The target is a PqqD family protein from Bacillota, or possibly one domain of it. Its binding site combines a short strand, the loops on either side and an adjoining helical surface.

Target sequence: MYMLQFKPCRVIQSYKIEDNRAYIIGFNHVVELNSVSAVFWDMANGKNTVEQIIKRIVNVFDISDEDKVYDDICRLMEMLNQEGILIKNWDPLYKDKVGVLYEKNESL

The binder is a nanobody (VHH) with this starting sequence: EVQLVESGGGLVQPGRSLTLSCAASGFSVSITNMGWYRQAPGKQRELVAAIKPGGTEYADSVKGRFTISRDNAKNSIYLQMNSLRPEDTALYYCAAEADVFDVKYWGQGTQVTVSS

Here is the predicted structure of the unmutated complex.
């Protein structure tokens, strides 16, 4: 679970929260998030770790399978990142590839 | 980069037909749950027709008149609308469901107006 320490961050984007769902407005489509993924989106401010977000989700929705939540959140992060609306790991002092480098070289 | 581009809407007389198209990119329509939804002024958005690997579903109000289909080579879905009625007047949206957290992608919509 190497993404647990990542701090996902919304790219500046038009979105609306309504009826516990999030609607992210893009050029050629709207992305609708359900109540669980809306909590992820709301907490994705570059300051919360993935671990903190998962713990909030598990607690709010009384979910027993935390490992499945982690897998689903990682897939969601990749999907939103490919759409250009989420930075998977916000670090204003490092390049986008820092997470990969840390995985290979702990001495830094 | 998911894109959903609807086309084929327009103004038609009652009893006529239209075919709506939704060209998709960024994912494969062949393995994705997709559908057509519509929203008339002052009403909630409603499912019209759904297509998934396992089959199709239709709203009761359109059964026997509308047919959803897909063309995997063009990565597109279609809605054939026959015997159109004034109450079919709405903005028609293409939607695609991701298989994580029920995430949905919505197109911009294409207007269908049925008027004599």
């Amino acid at each position: 679970m190497y993404m647990l320490q990542f701090k996902p961050c919304r790219v500046i984007q038009s979105y609306k929260i309504e009826d516990n769902r999030a609607y992210i407005i893009g050029f050629n489509h709207v992305v609708e998030l359900n109540s669980v993924s809306a909590v992820f989106w709301d907490m994705a401010n570059g300051k919360n770790t993935v671990e903190q977000i998962i713990k909030r989700i598990v607690n709010v929705f009384d979910i027993s399978d935390e490992d499945k939540v982690y897998d689903d959140i990682c897939r969601l992060m990749e999907m939103l990142n490919q759409e250009g609306i989420l930075i998977k790991n916000w670090d204003p002092l490092y390049k986008d590839k820092v997470g990969v480098l840390y995985e290979k070289n702990e001495s830094l | 980069e998911v894109q959903l581009v609807e086309s084929g809407g327009g103004l038609v007389q009652p009893g006529r037909s239209l075919t709506l198209s939704c060209a998709a990119s960024g994912f494969s329509v062949s393995i994705t749950n997709m559908g057509w939804y519509r929203q008339a002024p002052g009403k909630q958005r409603e499912l019209v027709a759904a297509i998934k690997p396992g089959g199709t579903e239709y709203a009761d109000s359109v059964k026997g008149r509308f047919t959803i289909s897909r063309d995997n080579a063009k990565n597109s879905i279609y809605l054939q609308m026959n015997s159109l009625r004034p109450e079919d007047t709405a903005l028609y949206y293409c939607a695609a469901e991701a298989d994580v957290f029920d995430v949905k992608y919505w197109g911009q919509g294409t207007q269908v107006t049925v008027s004599s």

Residues are numbered sequentially along each chain, not by an antibody scheme. All structures and effects on binding are computed rather than measured, and may be mistaken.

At the start, the binder's Lys104 in CDR3 and Trp106 in the framework form backbone hydrogen bonds with the target's strand, at Glu32 and Val30. Val100, Phe101, Val103 and Tyr105 of CDR3 rest against the strand and helices, and Asp99 forms a salt bridge with the target's Arg75. Each trial mutates the binder and is compared with the reference, the best design so far.

Trial 1 puts leucine in place of Phe101, and predicted binding is improved. Leucine keeps the backbone hydrogen bond to the target's Asn34 and the contacts with Val36, Ser37, Asp72 and Leu76, but no longer reaches Ile73. The binder's Asp102 also settles against Asn34. A smaller hydrophobic side chain appears sufficient for this pocket, and the variant becomes the reference.

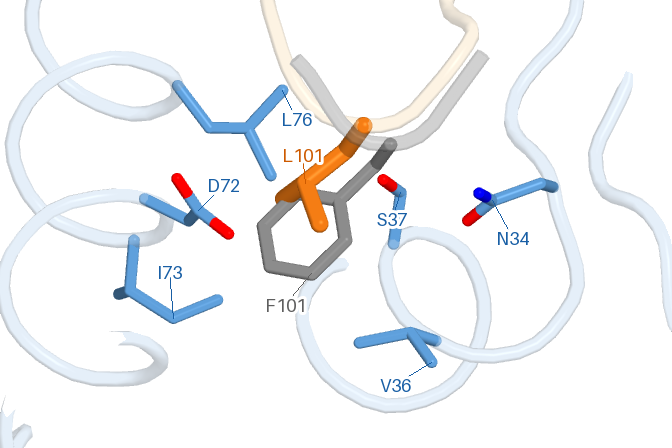
Leucine (orange) in place of Phe101 (gray), with target residues including Val36, Ile73 and Leu76 in blue. The close-ups each come from a single predicted structure, whose polar contacts are dashed; the text goes by what most predictions agree on, which may be fewer bonds.

In trial 2, histidine in place of Leu101 and serine in place of Lys104 score far below the reference. The binder cannot be placed reliably, so its new contacts are unknown. Histidine brings polarity to a partly hydrophobic pocket and serine removes a positive charge near the target's Glu32; either could be responsible.

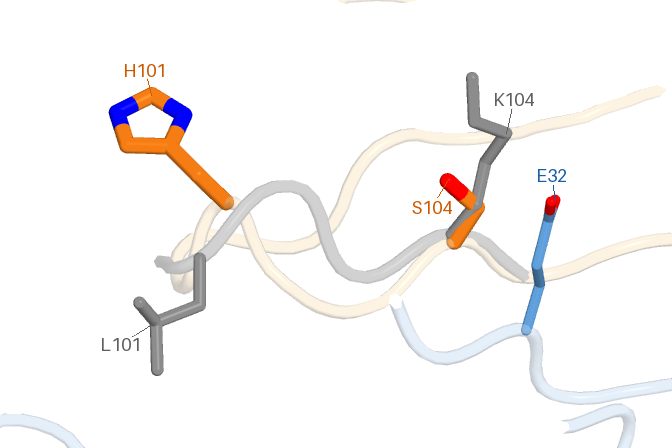
Histidine in place of Leu101 and serine in place of Lys104, with target Glu32 and the old binder laid onto the new pose.

Trial 3 combines phenylalanine in place of Asp102 with serine in place of Lys104, and predicted binding is greatly reduced. In the reference, these positions touch the target's Asn34 and Glu32, but the variant has no dependable binding geometry. Sharing Ser104 with trial 2 makes that mutation a suspect without isolating it.

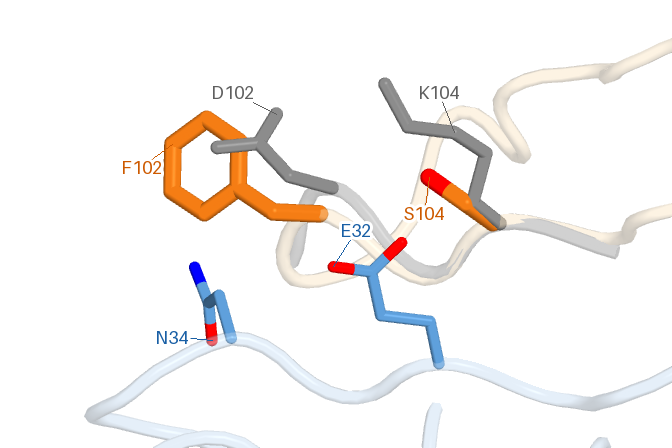
Phenylalanine in place of Asp102 and serine in place of Lys104, with target Glu32 and Asn34.

With arginine in place of Lys104 and tryptophan in place of Tyr105, trial 4 comes out ahead in the prediction. Arginine retains the backbone bond to the target's Glu32 and adds a salt bridge to its carboxylate. Tryptophan still touches the target's Val31 and Glu83, and trades His29 for Met79, whose flexible, nonpolar side chain suits a broad ring. Either mutation may help, and both are carried forward.

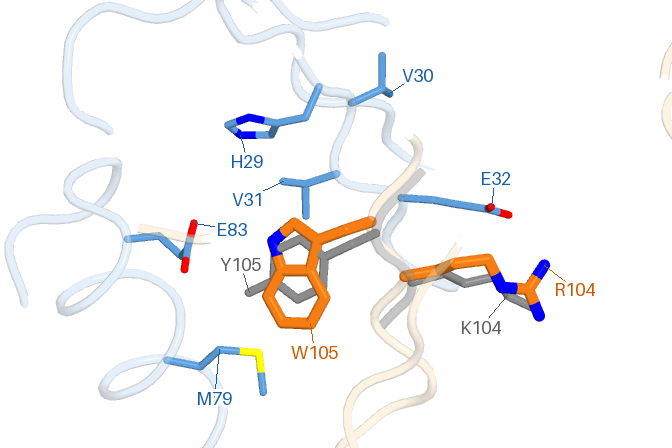
Arginine in place of Lys104 and tryptophan in place of Tyr105, with target Val31, Glu32, Met79 and Glu83.

Trial 5, proline in place of Asp99 and phenylalanine in place of Leu101, is predicted to be severely damaging. Proline cannot form aspartate's salt bridge with the target's Arg75 and restricts the backbone, while phenylalanine needs more room near Leu76. The loop may not accommodate the pair, though the model is too uncertain to show this.

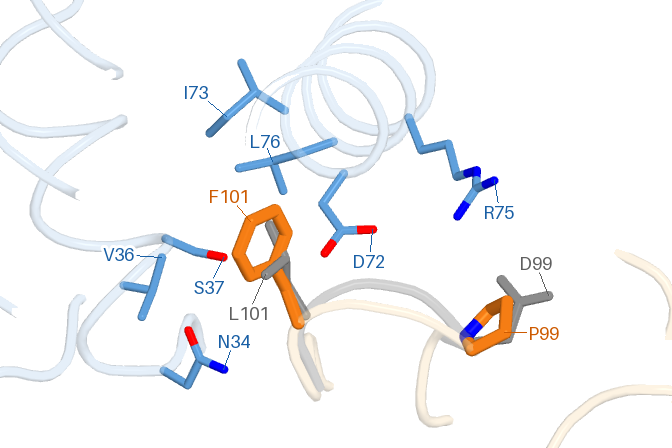
Proline in place of Asp99 and phenylalanine in place of Leu101, with target Val36, Arg75 and Leu76.

Trial 6 has proline in place of Val100 and phenylalanine in place of Leu101, and scores above the reference. Proline stays against the target's Asp72 and Arg75 but leaves Met79, while phenylalanine reaches Ile73 again. Elsewhere, the binder's Trp106 gains contact with target Val30, its Ala98 draws away from Met79, and its Asp99 loses the salt bridge. Proline may stiffen the loop in a shape that seats the ring well enough to outweigh those losses. Both mutations enter the reference.

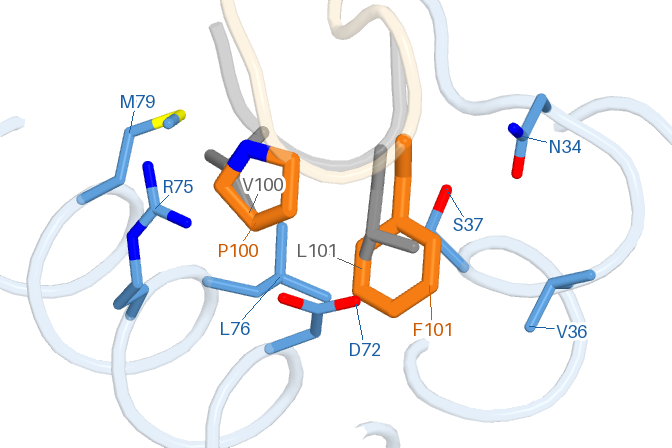
Proline in place of Val100 and phenylalanine in place of Leu101, with target Asp72, Arg75, Leu76 and Met79.

Tyrosine in place of Val103 and leucine in place of Arg104 leave trial 7 far behind in the prediction. No trustworthy complex emerges. Valine lies against the target's Leu33 and Met79, where tyrosine may be too bulky, and leucine offers no charge to complement Glu32.

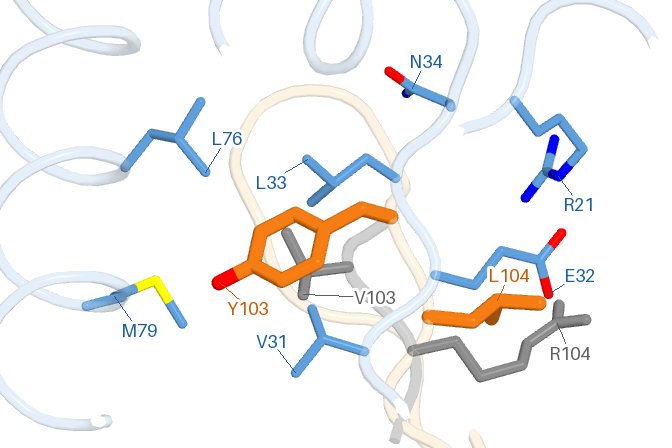
Tyrosine in place of Val103 and leucine in place of Arg104, with target Glu32, Leu33 and Met79.

Trial 8 introduces proline in place of Asp99 and leucine in place of Phe101, and predicted binding is reduced. Position 99 only grazes the target before and after, while leucine gives up the target's Ile73. That same loss accompanies an improvement in trial 1, so the contacts alone do not explain this result.

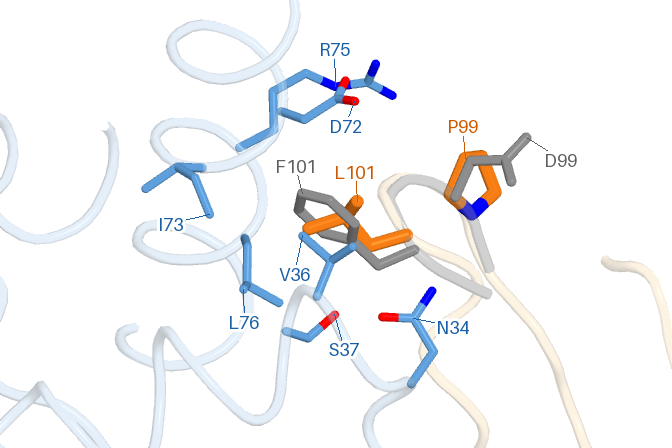
Proline in place of Asp99 and leucine in place of Phe101, with target Ile73, Arg75 and Leu76.

In trial 9, asparagine in place of Pro100 and leucine in place of Arg104 are predicted to be highly damaging. The binder's position becomes uncertain. Plausible costs are a looser loop over the target's Asp72 and Arg75, and the missing positive charge beside Glu32.

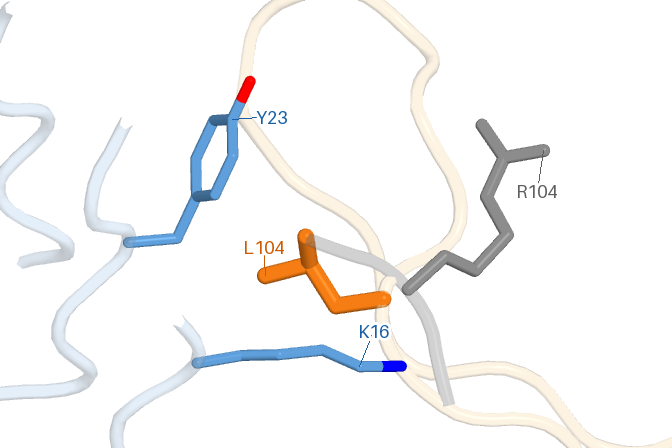
Leucine in place of Arg104, with target Lys16 and Tyr23 and the old binder laid onto the new pose.

Trial 10, with asparagine in place of Asp99 and glycine in place of Arg104, scores far below the reference. Its contacts cannot be read with confidence. Since Asp99 contributes little contact in the reference, glycine is the likelier cause: it removes the charge and may loosen the backbone that pairs with the target's Glu32.

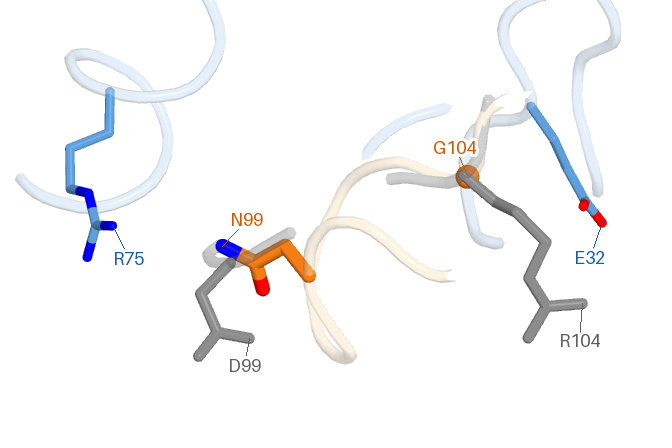
Asparagine in place of Asp99 and glycine in place of Arg104, with target Glu32 and Arg75.

Trial 11 puts isoleucine in place of Ala98 and phenylalanine in place of Asp99, and predicted binding is sharply reduced. Both original residues merely brush the target around Met79. Two bulky hydrophobic groups at this edge might distort the loop, but there is no reliable structure to confirm it.

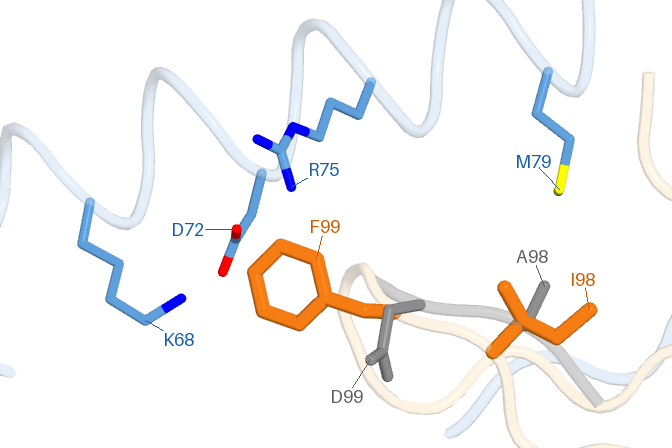
Isoleucine in place of Ala98 and phenylalanine in place of Asp99, with target Lys68, Asp72, Arg75 and Met79.

Trial 12 puts lysine in place of Ala98 and proline in place of Asp99, a pair predicted to be advantageous. The contacts offer no explanation, as position 98 still only skims the target's Met79, and position 99 its Arg75 and Met79. Any benefit of Pro99 to loop shape would presumably depend on its neighbours, given trials 5 and 8. Both mutations are kept.

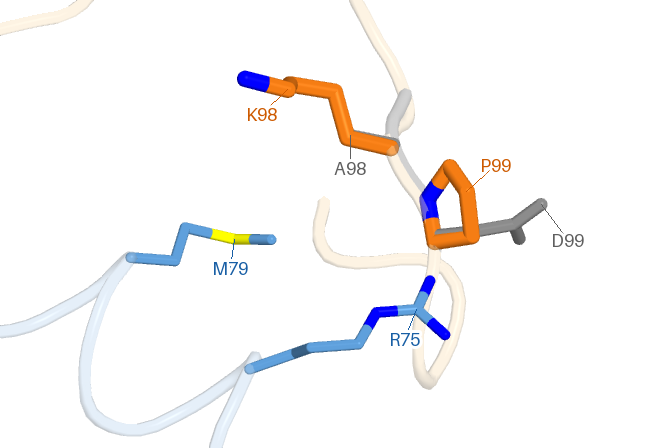
Lysine in place of Ala98 and proline in place of Asp99, with target Arg75 and Met79.

With tyrosine in place of Phe101 and leucine in place of Asp102, trial 13 comes out far behind in the prediction. The model settles on no convincing arrangement. Tyrosine's hydroxyl may fit poorly near the target's Ile73 and Leu76, while leucine puts a nonpolar group where aspartate lightly touches the polar Glu32 and Asn34.

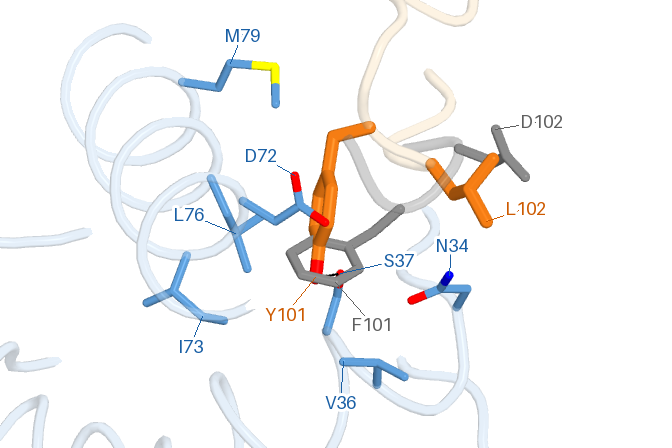
Tyrosine in place of Phe101 and leucine in place of Asp102, with target Asn34, Ile73 and Leu76.

In trial 14, asparagine in place of Phe101 scores far below the reference. Asparagine keeps the backbone bond to the target's Asn34 and adds a hydrogen bond to the backbone of Asp72, but of the ring's packing partners only Leu76 remains. The binder's Pro100 also loses contact with Asp72. This single mutation suggests that an extra hydrogen bond cannot make up for hydrophobic filling of the pocket.

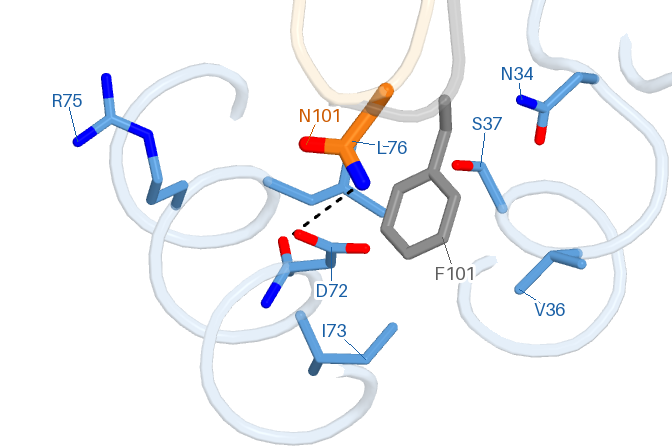
Asparagine in place of Phe101, with target Asn34, Val36, Asp72, Ile73 and Leu76.

Trial 15 pairs glutamate in place of Pro100 with leucine in place of Val103, and is predicted to be very damaging. How this variant would sit is unclear. Glutamate frees the backbone and may be repelled by the target's Asp72, while leucine could crowd Leu33 and Met79.

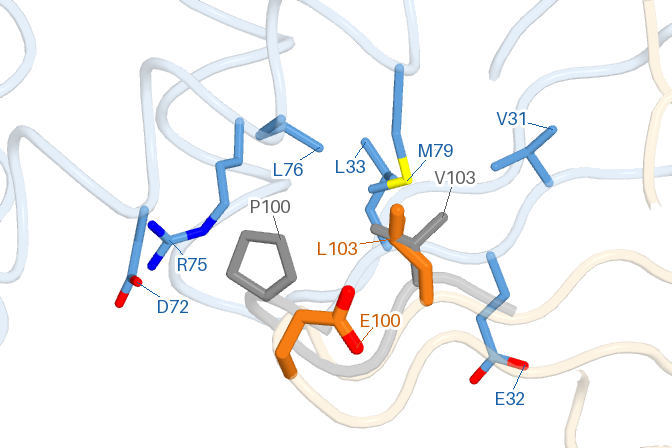
Glutamate in place of Pro100 and leucine in place of Val103, with target Leu33, Asp72, Arg75 and Met79.

Trial 16 has leucine in place of Phe101 and tyrosine in place of Trp105, and predicted binding is greatly reduced. Leucine loses the target's Ser37 and Ile73, while tyrosine loses Met79 and the hydrogen bond that tryptophan makes to Glu83. Both residues are present in an earlier reference, so the cost may come from shrinking two anchors in a loop now containing Pro99 and Pro100.

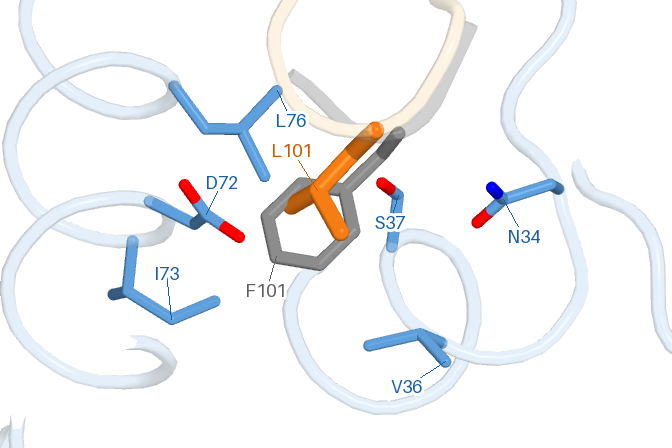
Leucine in place of Phe101, with target Val36, Ser37, Ile73 and Leu76.

The best design overall is that of trial 12, which scores far above the start and has a confidently predicted interface. It differs from the start at Lys98, Pro99, Pro100, Arg104 and Trp105.

Final sequence: EVQLVESGGGLVQPGRSLTLSCAASGFSVSITNMGWYRQAPGKQRELVAAIKPGGTEYADSVKGRFTISRDNAKNSIYLQMNSLRPEDTALYYCAAEKPPFDVRWWGQGTQVTVSS

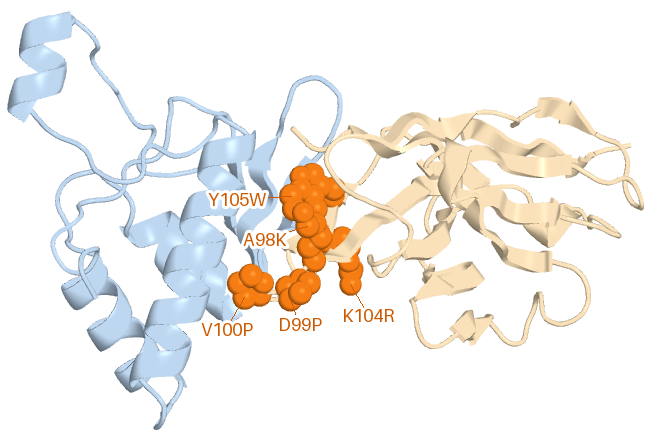
The whole final complex, with the target pale blue, the binder pale orange and the side chains that differ from the start as orange spheres.

Against this target, the predictions favor a binder that pairs its backbone with the strand through positions 104 and 106 and covers the neighbouring helices with hydrophobic side chains. Position 101 needs a nonpolar group for the pocket by the target's Val36, Ile73 and Leu76: phenylalanine in the best design, although leucine does better in the starting loop. Arginine at 104 complements the target's Glu32, and tryptophan at 105 spans Val31, Met79 and Glu83. Proline at 100 and a compact valine at 103 complete the core, with the binder's Lys98 and Pro99 favored as a pair at its edge.

The clearest thing to avoid is a polar side chain at 101. The predictions also disfavor uncharged residues at 104, larger ones at 103, hydrophobic ones at 102, asparagine or glutamate at 100, and bulky hydrophobic groups at both 98 and 99, though each of these cautions rests on paired mutations.